# Fitting two helices to a greasy patch with a charged rim

The DUF982 domain-containing protein of Agaricicola taiwanensis poses a mixed chemical problem. Its site combines leucine, isoleucine and alanine with acidic and basic side chains, so a binder must bury hydrocarbon without stranding charges. None of these binders has been made or tested: the structures are computed and the binding effects predicted.

Target sequence: MDTKPFRDVTLQTRQIGRYLVIADTVRALRFLTDEWPGEQTDERQAAELICREVLEGKEPPELARLALVHAAKASGVFIADDPRPRR

Starting 63-residue minibinder: NFIEEVEKMFEEVQKILIEKLEYAIEGGGDEETEKKLFKLLIKLIKYKKEFRKLVEKFEKKKK

Co-folded model of the target and the binder:
């Protein structure tokens, strides 16, 4: 199965001090559906739709990444800033 | 033809929305702009799906 990889995203998990790196659409979809720590929001539902469209080959993987990041920000799921790289 | 023109329009608008959304997310815009861009992008995706369904229905009926 093509997992439709994208540039990684680092998120804060439900366990304080633990972070999750998501770098493909399959993992993003699992997080949105099974591991979502926040409220059920329209943004989460929309991100789920986009991930499914990406896995079906109908949308680009970059869109799944952007939708995941937006949903996380809208729900207060924090995106950790990686101090090693640049940006 | 009309179908091709519509598909080209979707592609062009989507590319612009993705670029603007990425800019807003990376710290170049505000929260309200990001929400509006995302909502527009979702509507575009849904219209694309509806358009694909219409094209498929036409092709099946016409043989």
């Amino acid at each position: 199965m093509d997992t439709k990889p994208f540039r990684d995203v680092t998120l804060q998990t439900r366990q304080i001090g633990r972070y999750l790196v998501i770098a493909d659409t399959v993992r993003a979809l699992r997080f949105l559906t099974d591991e979502w720590p926040g409220e059920q929001t329209d943004e989460r539902q929309a991100a789920e739709l986009i991930c499914r469209e990406v896995l079906e080959g109908k949308e680009p993987p970059e869109l799944a990444r952007l939708a995941l990041v937006h949903a996380a920000k809208a729900s207060g799921v924090f995106i950790a800033d990686d101090p090693r790289p640049r940006r | 033809n009309f179908i091709e023109e519509v598909e080209k329009m979707f592609e062009e608008v989507q590319k612009i929305l993705i670029e603007k959304l990425e800019y807003a997310i990376e710290g170049g815009g505000d929260e309200e702009t990001e929400k509006k861009l995302f909502k527009l992008l979702i509507k575009l995706i849904k219209y694309k799906k509806e358009f694909r369904k219409l094209v498929e229905k036409f092709e099946k009926k016409k043989k």

Target residues are always identified as the target's; all others belong to the binder. Each variant is built on, and compared with, the current lead, initially the starting design.

## The target's basic rim

At the outset, helix 1 sets Glu22 and Glu26 against the target's Arg7. On helix 2, Glu34 meets the target's His70 and Lys73, Phe38 lies across its central helices, and Lys48, Lys49 and Arg52 face its acidic edge.

The first variant carries E22D, E34Q, L41F and K48A. Of the two designs, the current lead is predicted to be the better binder by far. No reliable bound structure emerges, so the new contacts are unknown. Gln34 and Ala48 lack the charges that paired with the target's Lys73 and Glu59, which may contribute.

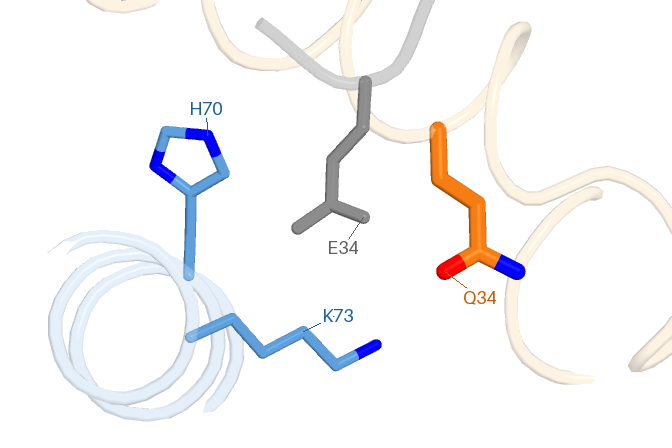
E34Q beside the target's His70 and Lys73, with the old side chain gray, the new one orange and target residues blue. Only one of the repeated predictions is pictured each time, with dashes for its possible hydrogen bonds; the text goes by what most predictions agree on, which may be fewer bonds.

Next, E22F, E34D and R52L sharply lower predicted binding. The placement is again uncertain. Phe22 and Leu52 cannot keep the salt bridges to the target's Arg7 and Glu53, and Asp34 has less reach than glutamate.

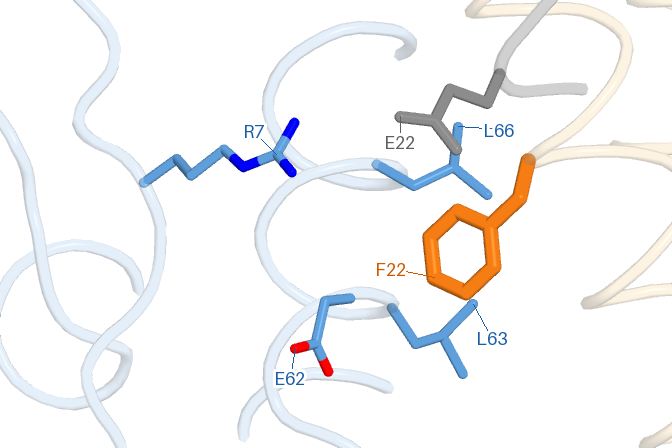
E22F with the target's Arg7, Glu62, Leu63 and Leu66.

The E22A, E26D and I42L variant looks like a better binder in the model and becomes the current lead. Ala22 gives up its salt bridge but still rests on the target's Leu66, now joined by Leu21. Asp26 pairs with the target's Arg7 and Arg65, despite approaching its like-charged Glu62. Leu42 keeps the target's Ala46 but leaves its Ile50. One carboxylate serving two arginines may explain the gain, though no replacement is tested alone.

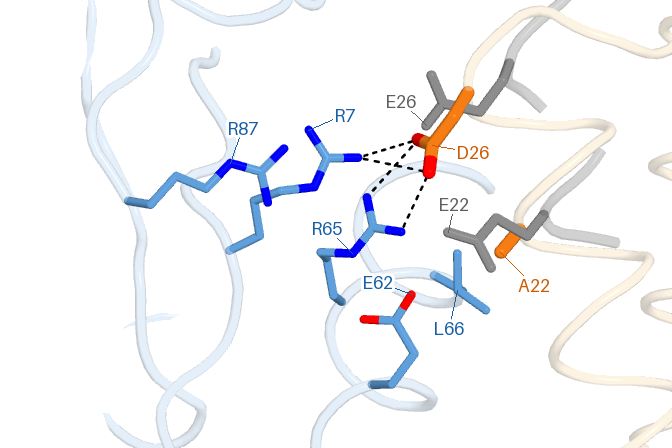
E26D and E22A near the target's Arg7, Glu62, Arg65 and Leu66.

## Around the target's Leu63 and Leu66

With I18W, E34L and L41F, the predicted interaction is severely undermined. The model cannot settle on a binding mode. Ile18 and Leu41 both lay against the target's Leu63, where aromatic rings might crowd, and Leu34 cannot make glutamate's polar bonds.

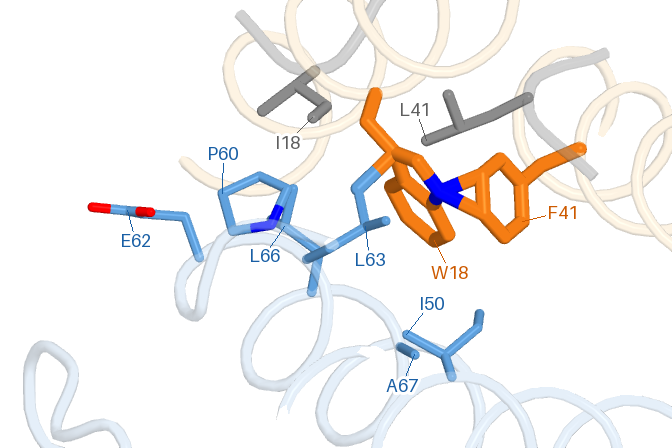
I18W and L41F around the target's Pro60, Leu63 and Leu66.

The computed outcome of A22L, D26N, E34L and K35N is a large loss of engagement. There is no dependable structure to inspect. Lys35 only grazed the target's His70, so neutralizing positions 26 and 34, both paired with the basic rim, seems the likelier cause.

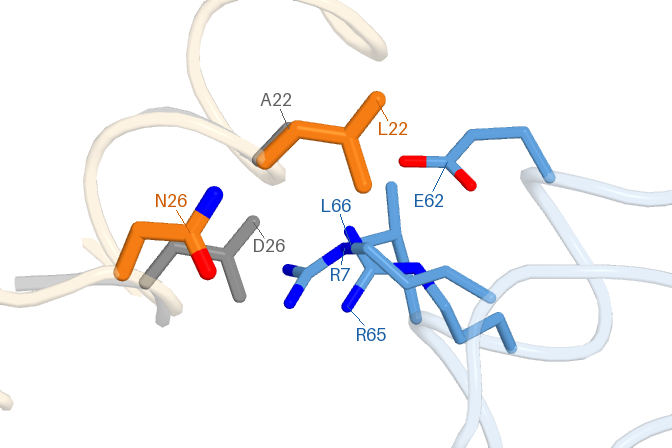
A22L and D26N, laid onto the earlier design's pose, near the target's Arg7, Arg65 and Leu66.

Between the current lead and a variant with L21V, D26L, L41Y and L42I, the prediction strongly favors the lead. Val21 no longer reaches the target's Leu66, and Leu26 forfeits both arginine salt bridges. Tyr41 adds a hydrogen bond to the target's Glu59 and Ile42 regains its Ile50, apparently too little compensation.

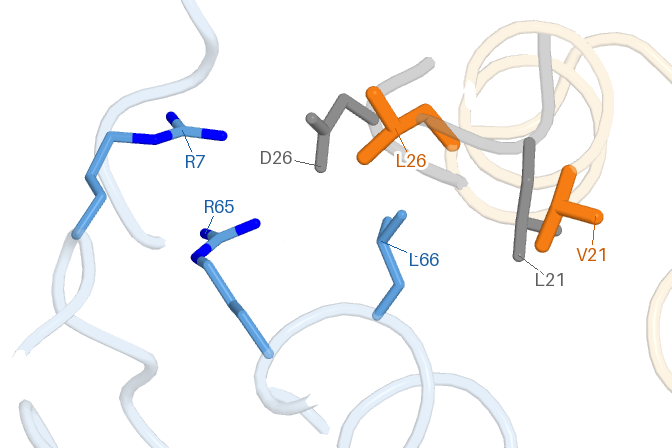
D26L and L21V with the target's Arg7, Arg65 and Leu66.

Together, E34D, L41F and K48E greatly reduce predicted binding. Asp34 keeps its charge, yet loses the salt bridge to the target's Lys73 and only brushes its His70, suggesting that length matters. Phe41 still meets the target's Leu63, while Glu48 turns attraction to its Glu59 into likely repulsion.

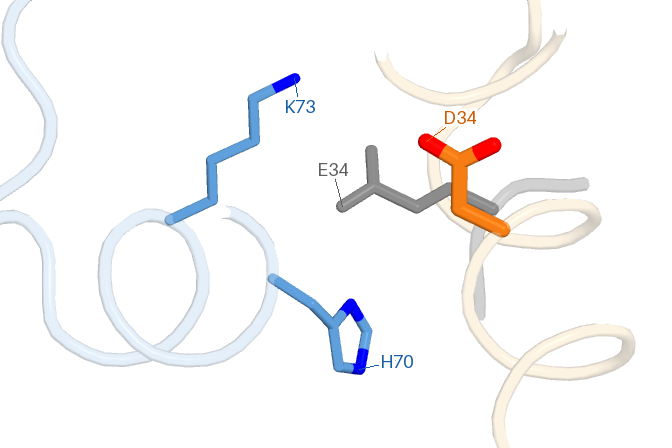
E34D beside the target's His70 and Lys73.

The I18K, K35L and L41K variant looks like a much worse binder in the model. Its position on the target is unresolved. Two lysines replace the side chains covering the target's Leu63, and taking charges out of water to bury them against hydrocarbon is generally costly.

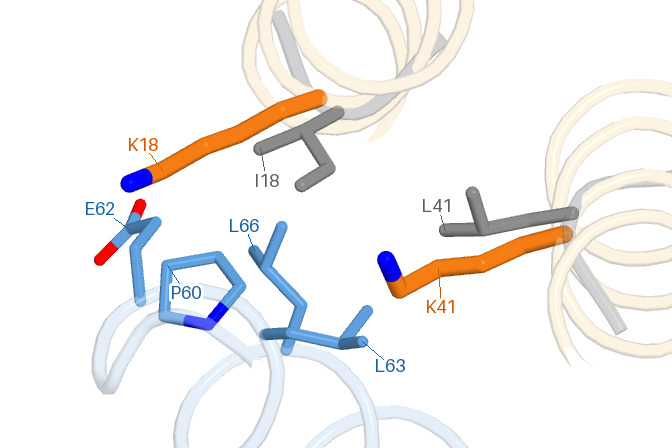
I18K and L41K, laid onto the earlier design's pose, around the target's Pro60, Leu63 and Leu66.

With L21M, D26N and K49L, the modelled interaction is weakened. Met21 extends from the target's Leu66 to its His70, but Asn26 hardly meets its Arg7, and Leu49 merely leans on its Glu53, formerly a salt-bridge partner. The extra packing seems not to repay the lost charge pairs.

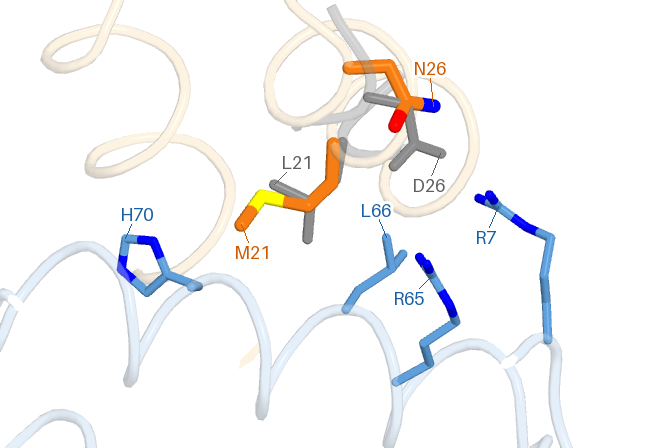
D26N and L21M with the target's Arg7, Arg65, Leu66 and His70.

## Helix 2 and the binder's outer positions

The predicted outcome of F2I, L42T and I45V is an improvement in engagement, and this variant becomes the current lead. Position 2 stays clear of the target. Thr42 retains the target's Ala46, and Val45 keeps its Glu59 while adding its Leu49. Elsewhere, Ile18, Phe38 and Lys46 pick up the target's Pro60, Glu43 and Leu49, respectively. Smaller side chains may let helix 2 seat more snugly.

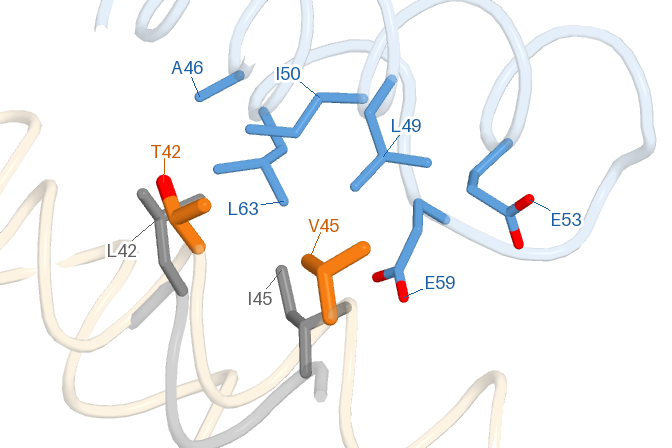
I45V and L42T with the target's Ala46, Leu49, Ile50 and Glu59.

Of the current lead and a variant with N1S, K15E, T33I and K36M, the better predicted binder is the variant, which takes over as lead. None of these positions holds a steady contact with the target before or after, so contacts do not explain the gain. An effect on the binder's fold or overall charge is possible.

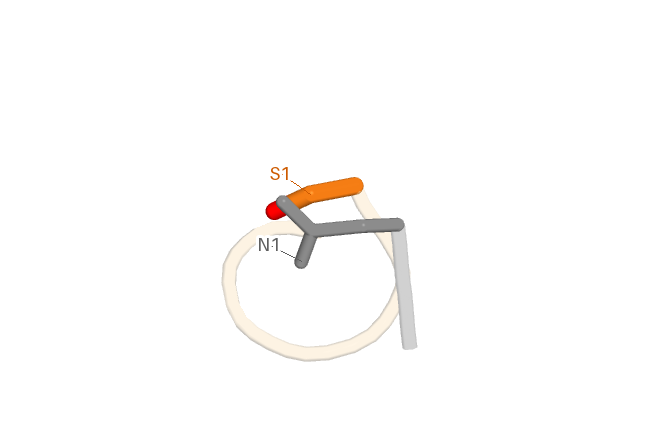
N1S, with no target residue close enough to be drawn.

In combination, L21I, E34S and K49R lower predicted binding steeply. Ile21 still meets the target's Leu66, and Arg49 preserves the salt bridge to its Glu53. Ser34, however, lets go of the target's His70 and Lys73, and Phe38 slips off its Glu43 and Ala46. Losing Glu34 is the most plausible cause.

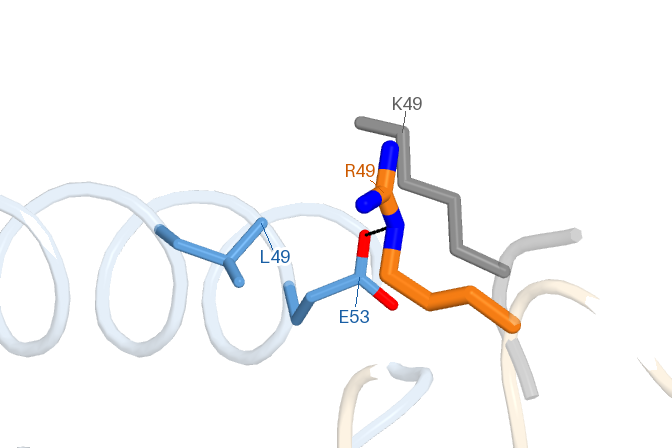
K49R beside the target's Leu49 and Glu53.

## The target's acidic edge and neighboring helices

The T42A, V45I, K48L and R52M variant is expected to bind less well than the current lead. Ile45 adds the target's Ile50, but Ala42 scarcely reaches its Ala46. Leu48 and Met52 abandon the salt bridges to the target's Glu59 and Glu53 and find no steady partner, suggesting that this edge suits cations better than hydrocarbon.

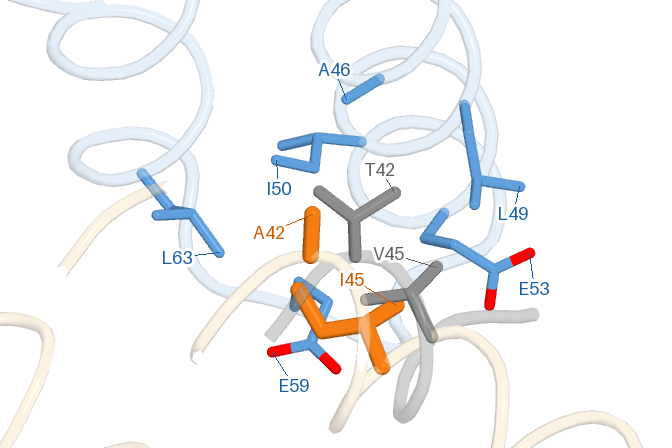
V45I and T42A with the target's Ala46, Ile50 and Glu59.

With Q14L, L21A, V45I and K46R, the computed interaction is undermined. Leu14 loses glutamine's hydrogen bond to the target's Glu59, and Ala21 withdraws almost entirely from its Leu66. Arg46 stays on the target's Leu49. Ile45 again gains the target's Ile50, but Phe38 trades the target's Glu43, Ala46 and Ile50 for its Leu66, so the helix may have shifted.

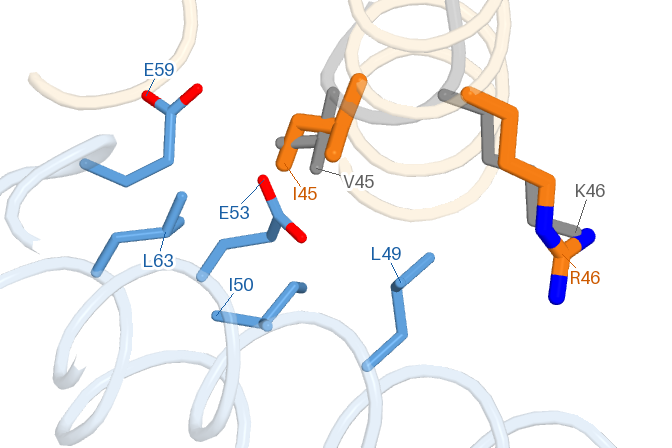
V45I and K46R with the target's Leu49, Ile50 and Glu59.

For E34S, L41Q and K48L, the predicted outcome is a large loss. Gln41 sits closer to the target's Leu63 than leucine now does, but Ser34 and Leu48 only skim its His70 and Glu59. Both lose their salt bridges, and Arg52 parts from the target's Glu53, probably loosening both ends of the interface.

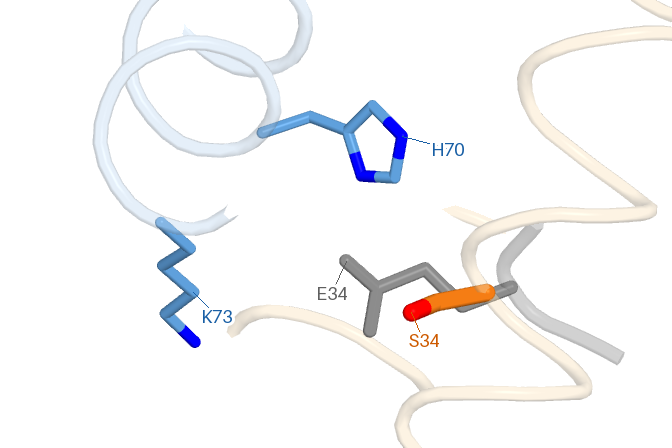
E34S beside the target's His70 and Lys73.

Set against a variant with L21F, I25S, V45N and K46W, the current lead is by far the better predicted binder. Phe21 spreads from the target's Leu66 to its His70. Ser25 and Asn45 swap packing for hydrogen bonds to the target's Lys73 and Glu53, Trp46 leaves its Leu49, and Asp26 loses its Arg65. Hydrogen bonds that compete with water may poorly replace Ile25's cover over the target's Leu66 and Val69.

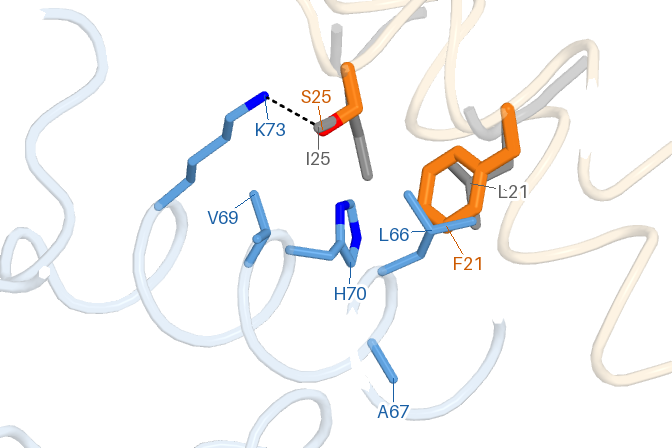
I25S and L21F with the target's Leu66, Val69, His70 and Lys73.

Here Q14R, I18L and L41Y markedly lower predicted binding. Arg14 rests on the target's Pro60 instead of bonding to its Glu59, which Tyr41 now hydrogen-bonds while packing on its Leu63. Leu18 keeps isoleucine's partners, the target's Pro60 and Leu63. These modest changes do not account for so large a drop.

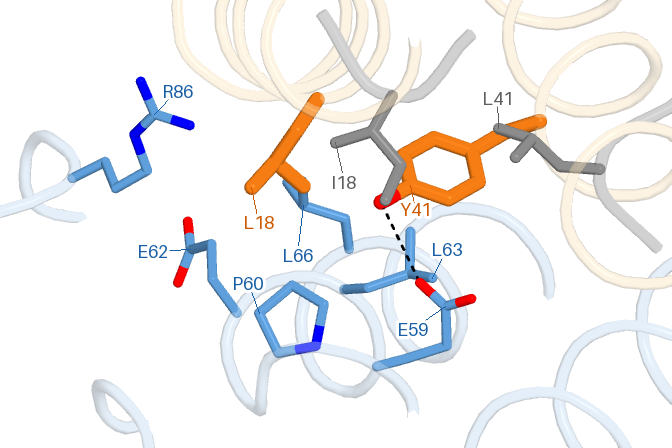
I18L and L41Y around the target's Glu59, Pro60 and Leu63.

## What this target wants

The best design overall carries N1S, F2I, K15E, E22A, E26D, T33I, K36M, L42T and I45V. It is predicted to bind far better than the starting design, with a confidently modelled interface.

Final sequence: SIIEEVEKMFEEVQEILIEKLAYAIDGGGDEEIEKMLFKLLTKLVKYKKEFRKLVEKFEKKKK

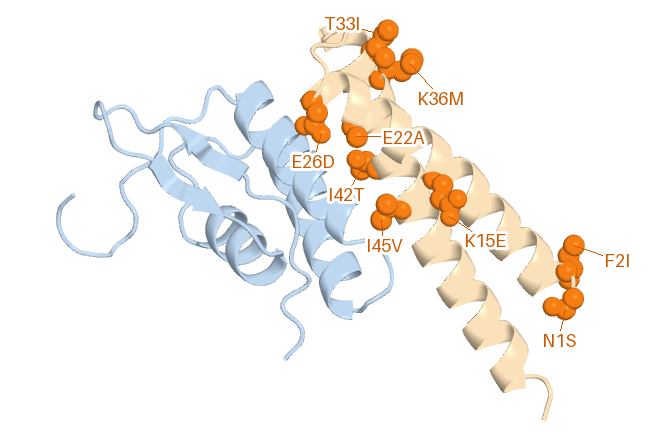
The whole final complex, with the target pale blue, the binder pale orange and side chains that differ from the start as orange spheres.

The predictions favor a closely fitted nonpolar center. Ile18, Leu21, Ala22 and Ile25 cover the target's Pro60, Leu63, Leu66 and Val69. Phe38, never replaced, spans its Glu43, Ala46, Ile50, Ala67 and His70, with compact Thr42 and Val45 further along helix 2. Leucine is preferred at position 41 despite its light contact: every variant placing an aromatic, charged or polar residue there fares much worse.

Around that center, they favor complementary charges of suitable length: short Asp26 for the target's Arg7 and Arg65, and longer Glu34 for its His70 and Lys73. Lys48 and neutral Gln14 serve the target's Glu59, while Lys49 and Arg52 serve its Glu53.

Because replacements always come in groups, these preferences are inferences. The predictions argue against shortening or neutralizing Glu34, putting charge or bulk over the target's Leu63, and trading the rim's salt bridges for extra hydrocarbon.